The target was the EcoKI restriction-modification system protein HsdS from Streptococcus.

Target sequence: MKKVKLGEVCDILSGYAFKSSQFNDKKIGLPLIRIRDVERGFSDTYFEGTYPEEYLIKNGDLLITMDGSFILKKWEGDLALLNQRVCKIKITDKSVDEGYISWLIPKFLKEIEDKTPFVTVKHLSVAKIKDISFVLPNKLEQKLISKKLNTISQIYDFRKIQSEKFNLLVKSRYFEEVVA

Starting minibinder sequence: MDFVEEEIDKGLKKGSKPAFVDFVLYLEENGIEPSPEIYEKAKEIILSKVSDEKEKELVRKAFSILLN

Predicted structure:
Amino acid sequence: MKKVKLGEVCDILSGYAFKSSQFNDKKIGLPLIRIRDVERGFSDTYFEGTYPEEYLIKNGDLLITMDGSFILKKWEGDLALLNQRVCKIKITDKSVDEGYISWLIPKFLKEIEDKTPFVTVKHLSVAKIKDISFVLPNKLEQKLISKKLNTISQIYDFRKIQSEKFNLLVKSRYFEEVVA
Amino acid sequence: MDFVEEEIDKGLKKGSKPAFVDFVLYLEENGIEPSPEIYEKAKEIILSKVSDEKEKELVRKAFSILLN
């Protein structure tokens, strides 16, 4: 089995330092995606001006936040702009399954985050992301385990929703009996 | 097979959700062939350390998927 580094199979682009003098709250231009905006999937801060096209974020792009908590998010929104402290990952090796590395990357990000002393500001560099190392099985095996994990994740999410609805029903029934 | 309990305990300590996902990824990361015996042992260890019956049901279902 082959061991690879993430930087050998992906291009990793750290975001651009957009000038704050060109920000607006009037939705003119494109939304600017900062660390907080990655998780929620939108921004109320827009940028009007010129920028290198490589800093566009498109639906389906994989984003990693590089300060504080280190998360991986698949962008599901419209066109947006990649601000500093966020990076974009593009798979360049056809032997790599996106689903497979999407399961692995969060695990490694958590390990990096946990090794950082809490007395320092947690910062993730592109170099550290590139150095993430893992075993790369054949693509069929990658797809198989990714599919199984996706199915399991969906079952857990469904059970969480049912449990939350049941808890609301129990609270409502208890409140009615006490008040009545 | 000593490593199975050790790695499950690490996942539980980290608060990973579900805890066995980190174990499955550990096997892949290290190129360890997942066998029914490895998965059955991992399942039994998790079930012995989980107290919520709804969570036990989810664990059993998850390992059924992994084993098939």

All structures and binding effects described here were predicted by computation, not measured.

## Variant 1: L25V

With L25V, in binder helix 2, predicted affinity was far lower than for the starting design. Leucine had rested against target W103, L104, K107 and L149, whereas the valine variant could not be placed reliably on the target. A shorter, β-branched side chain may have filled this largely hydrophobic patch poorly.

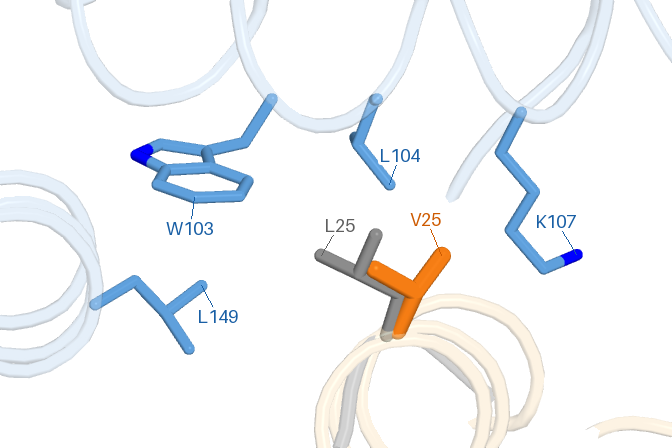
L25V laid onto the earlier design's pose, with the old side chain in gray, the new one in orange and target W103, L104, K107 and L149 in blue. Each close-up shows one of several predicted models, with close polar atoms joined by dashes; only those that persist from model to model count as bonds in the text.

## Variant 2: E29R

The helix 2 swap E29R ranked far higher than the start and became the working design. Glutamate had paired with target K107 but lay near the like charge of E111. Arginine kept the contact with target F108, reached L104, formed a salt bridge with E111 and made a backbone hydrogen bond with V135. Relief of charge repulsion plausibly contributed, so the gain need not have come from arginine's own contacts.

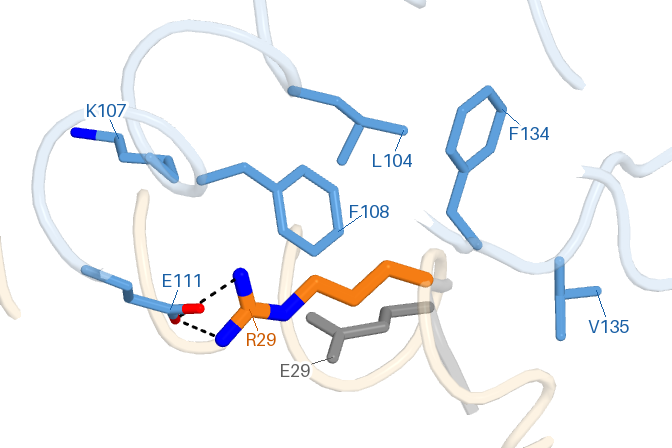
E29R with target L104, K107, F108, E111 and V135.

## Variant 3: V21I

V21I, also in helix 2, ranked about level with the working design and was not kept. Both side chains lay against target W103, and the extra carbon of isoleucine found no new partner.

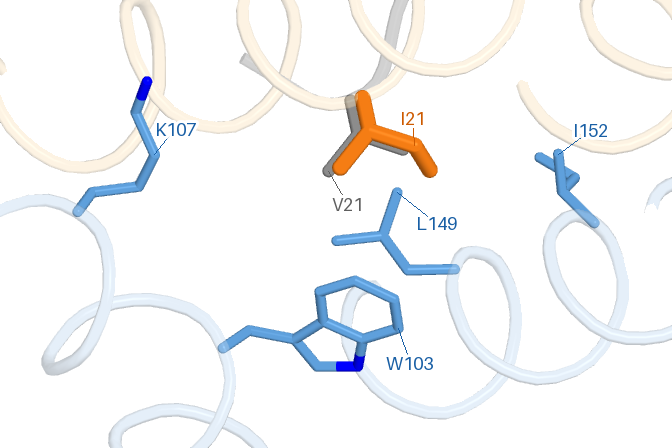
V21I with target W103, K107, L149 and I152.

## Variant 4: V21I/E28Y/K54E

The calculation favored V21I/E28Y/K54E, and all three swaps were carried forward. Binder I21 stayed on target W103. Y28, in helix 2, retained glutamate's contacts with target Y100 and I145, added P137 and hydrogen-bonded to E141. In helix 4, E54 formed a salt bridge with target R159, which lysine had only grazed. Broader packing and better charge pairing could both have helped, but this comparison did not separate them.

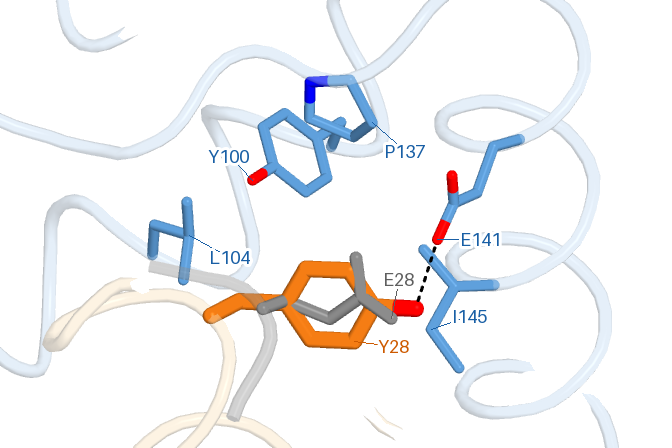
E28Y with target Y100, P137, E141 and I145.

## Variant 5: F20D/E33Y/K61L

F20D/E33Y/K61L came out far behind the working design in the prediction. The binder shifted on the target, with its loop residue 33 moving from target M1 to R159. Binder position 20, in helix 2, lost target I152, and position 61, in helix 4, lost target I155. An aspartate facing a hydrophobic surface may have been costly, although no single swap could be blamed.

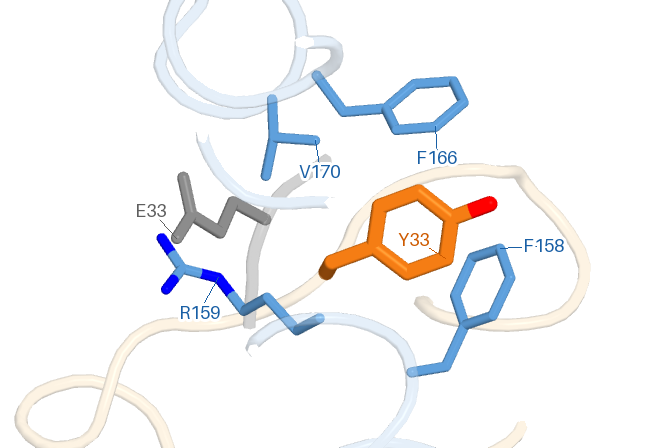
E33Y, with the old binder laid onto the new pose, beside target F158, R159, F166 and V170.

## Variant 6: V24H

The helix 2 swap V24H scored far below the working design. Valine had contacted target I145 and L149, of which histidine retained only L149. A larger, polar ring probably suited these aliphatic side chains poorly.

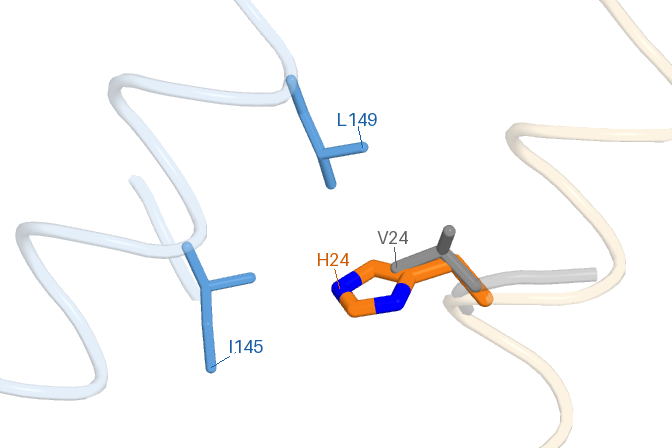
V24H with target I145 and L149.

## Variant 7: S16V

S16V, early in helix 2, left predicted affinity essentially unchanged and was not adopted. Serine and valine each only brushed target Y156, consistent with a tolerant position at the edge of the interface.

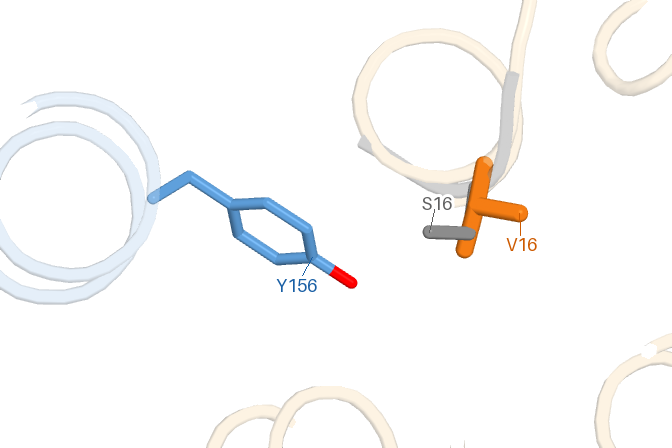
S16V with target Y156.

## Variant 8: K17M

The neighboring swap K17M scored on a par with the working design, which was retained. Methionine kept the packing against target Y156 but gave up lysine's hydrogen bond to S153 and salt bridge with D157. Those polar contacts apparently added little, as is common where water competes for the same groups.

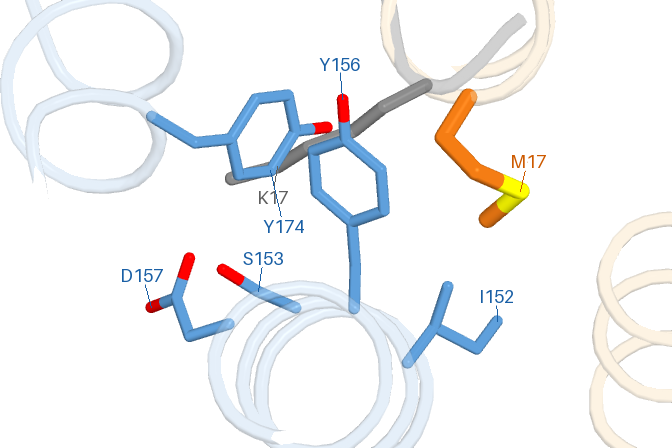
K17M with target S153, Y156 and D157.

## Variant 9: I21V

The reversion I21V ranked lower, so isoleucine stayed. Valine still met target W103 and also touched L149, so the local contacts did not explain the drop. Since the two residues had been equivalent in variant 3, isoleucine's advantage seemed to depend on the accompanying swaps at binder positions 28 and 54.

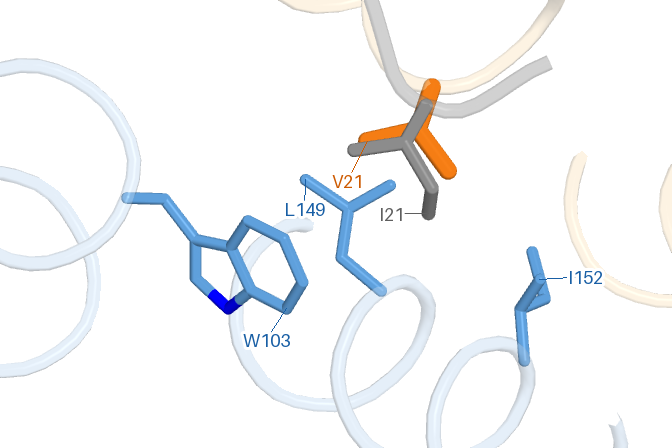
I21V with target W103, L149 and I152.

## Variant 10: F20W/E57V/I65Q

F20W/E57V/I65Q was strongly disfavored by the calculation. Binder W20 kept target I152 and added Y156, while position 57, in helix 4, had no stable partner before or after. Further along that helix, Q65 stayed on target I152 but exchanged packing against K148 for a hydrogen bond involving the backbone. Extra bulk at position 20 or lost hydrophobicity at 65 could have been responsible.

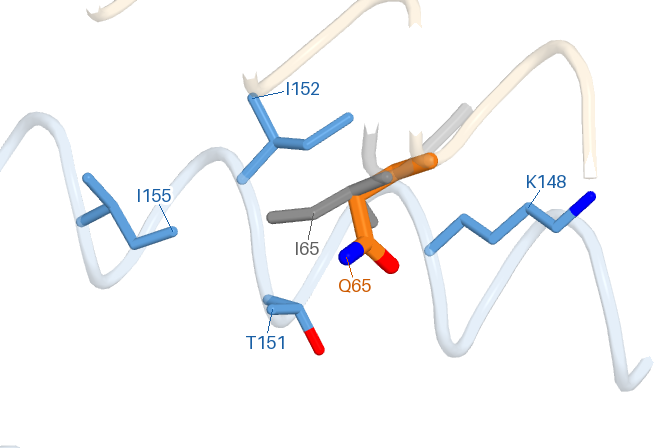
I65Q with target K148, T151, I152 and I155.

## Variant 11: E54Q

Predicted affinity was about the same with E54Q, and the working design kept its glutamate. The neutral amide lost the salt bridge with target R159 and made no lasting contact in its place, suggesting that this ion pair was dispensable.

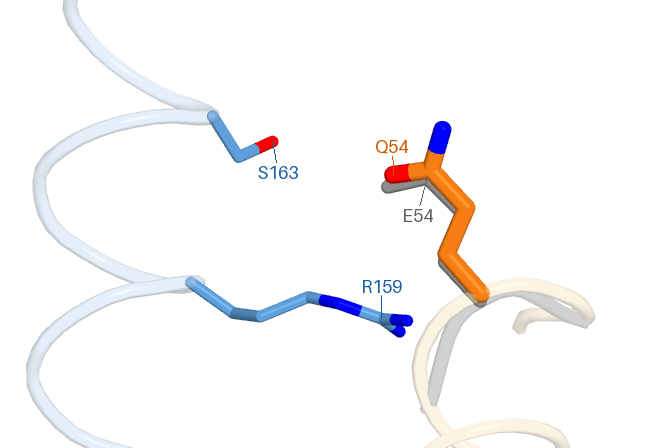
E54Q with target R159 and S163.

## Variant 12: L25Y

L25Y came out behind the working design in the prediction. Tyrosine preserved the contacts with target W103, L104 and K107, extended to F108 and hydrogen-bonded to E111, but lost L149. Together with L25V, this suggested that leucine's fit in the hydrophobic patch mattered more than a longer reach.

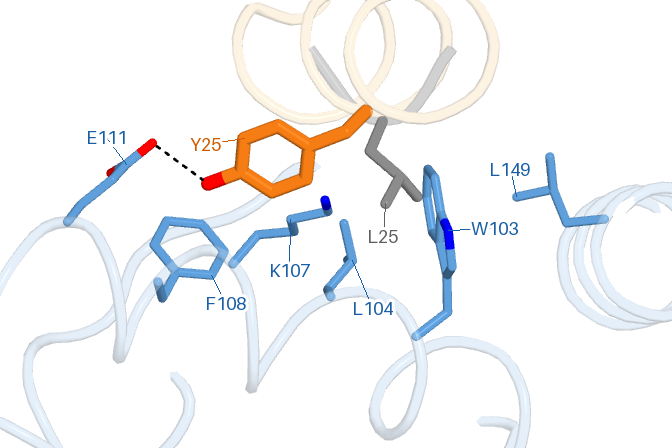
L25Y with target W103, L104, K107, F108, E111 and L149.

## Variant 13: R29A

R29A ranked alongside the working design and was not carried forward. Alanine still touched target F108 but lacked arginine's packing against K107 and salt bridge with E111. The large predicted gain from E29R therefore seemed to owe more to removing glutamate than to introducing arginine.

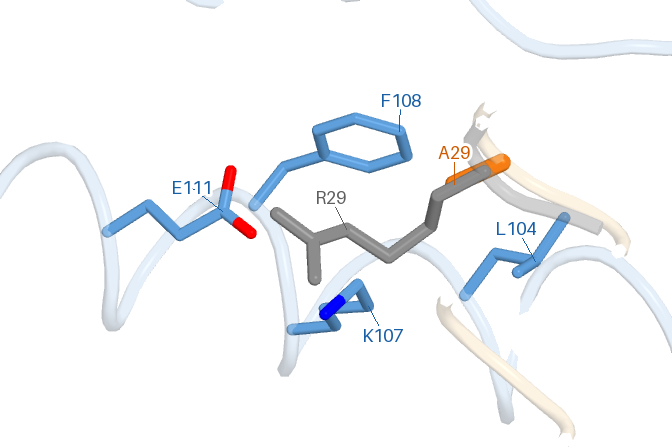
R29A with target L104, K107, F108 and E111.

## Variant 14: Y28Q/E54R/E57D

For Y28Q/E54R/E57D, predicted affinity was lower than for the working design. Binder Q28 stayed against target Y100 and I145 and hydrogen-bonded to Y100, but lost P137 and E141. Binder R54 replaced the salt bridge to target R159 with a backbone hydrogen bond, and binder D57 scarcely reached that residue. Loss of the aromatic ring or the added positive charge near target R159 may have accounted for the decline.

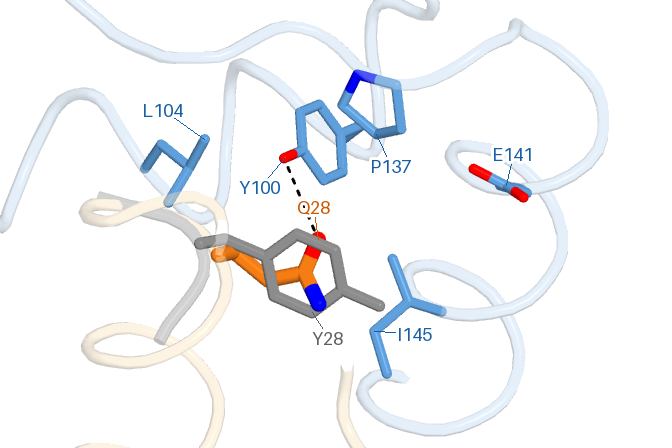
Y28Q with target Y100, P137, E141 and I145.

## Variant 15: E57D

On its own, E57D was neither favored nor disfavored by the calculation, and it was set aside. Neither acid held a steady contact with the target. This pointed to the other two swaps as the likelier source of the decline in variant 14.

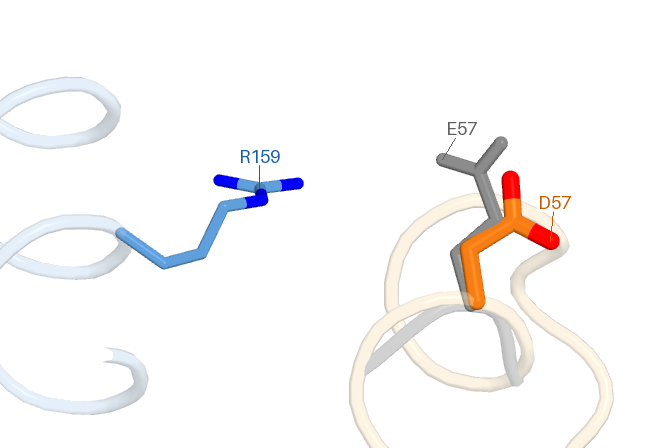
E57D with target R159.

## Variant 16: F20I

F20I scored above the working design and replaced it. Phenylalanine had packed against target I152, whereas isoleucine only skimmed Y156, so direct contacts did not explain the gain. Elsewhere, binder S16 gained a hydrogen bond to target Y156, binder R29 regained its backbone bond with target V135, and binder L66 met target I152, although binder Y28 lost its bond to target E141. The smaller hydrophobic residue may have let the helices settle more favorably.

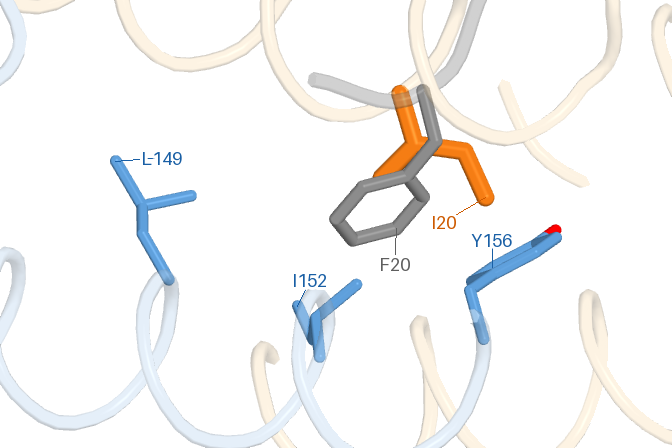
F20I with target L149, I152 and Y156.

## Variant 17: L25A/Y28F/K61E

L25A/Y28F/K61E ranked lower than the new working design. Binder A25 kept target L104 and K107 but no longer reached W103 or L149. Binder F28 covered target Y100, P137 and I145, and K61E removed a positive charge from near target R159, leaving a marginal contact with I155. Lost packing at position 25 was a likely cause given the other swaps there, but it was not isolated.

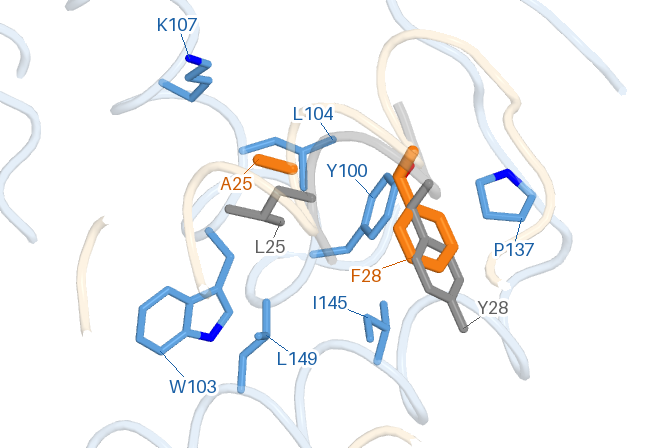
Y28F and L25A with target Y100, W103, L104, K107, P137, I145 and L149.

## Variant 18: V24I/E57Y/L58E

The calculation disfavored V24I/E57Y/L58E, and the working design was retained. Binder I24 contacted target I145 and L149, as valine had. Binder position 57 lost the salt bridge with target R159 that it had by then acquired. Its helix 4 neighbor E58 formed one instead, while lying against target I155 and Y156. Placing a carboxylate on that nonpolar surface, or crowding position 24, may have been unfavorable.

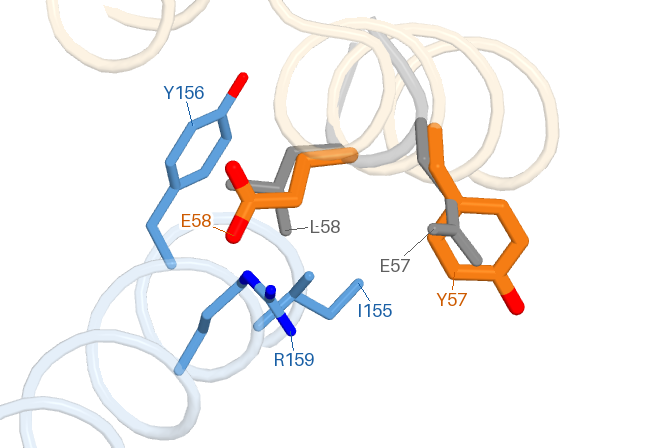
L58E and E57Y with target I155, Y156 and R159.

## Final design

The best design overall was variant 16. It carried F20I/V21I/E28Y/E29R/K54E relative to the start, ranked far higher than that design and had a confidently predicted interface.

Final sequence: MDFVEEEIDKGLKKGSKPAIIDFVLYLYRNGIEPSPEIYEKAKEIILSKVSDEEEKELVRKAFSILLN

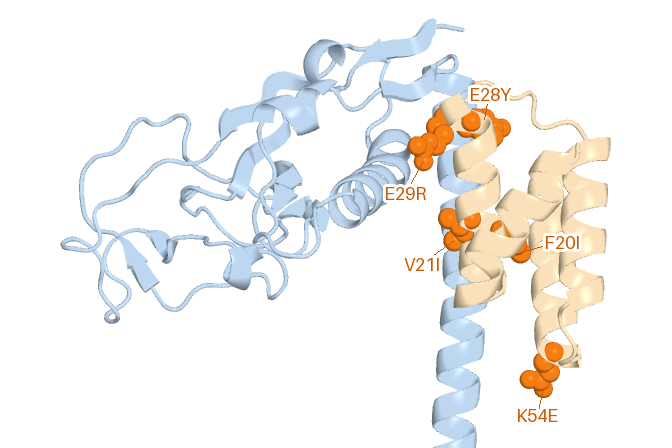
The whole final complex, with the target in pale blue, the binder in pale orange and the side chains that differ from the start as orange spheres.

## What the predictions favored

The predictions favored a binder presenting a hydrophobic face on two helices. On helix 2, I21 met target W103, V24 met target I145 and L149, and L25 spanned target W103, L104, K107 and L149. Leucine was preferred at position 25, a small aliphatic residue at 24 and, depending on context, isoleucine at 21. At position 20, isoleucine outranked phenylalanine despite little direct contact. On helix 4, L58, A62, I65 and L66 covered the target helix from K148 to R159. Nonpolar residues at binder positions 58 and 65, and an aromatic ring at 28 against target Y100 and I145, also appeared favorable, though only on the evidence of combined swaps.

The calculations argued against glutamate at binder position 29 beside target E111, histidine at 24, and valine or tyrosine at 25. Aspartate and tryptophan at 20 were suspect, each having appeared only in a strongly disfavored combination. By contrast, the salt bridges from binder positions 17, 29 and 54 could each be removed at little predicted cost, suggesting that well-fitted hydrophobic side chains and avoiding repulsion at target E111 mattered more than added ion pairs.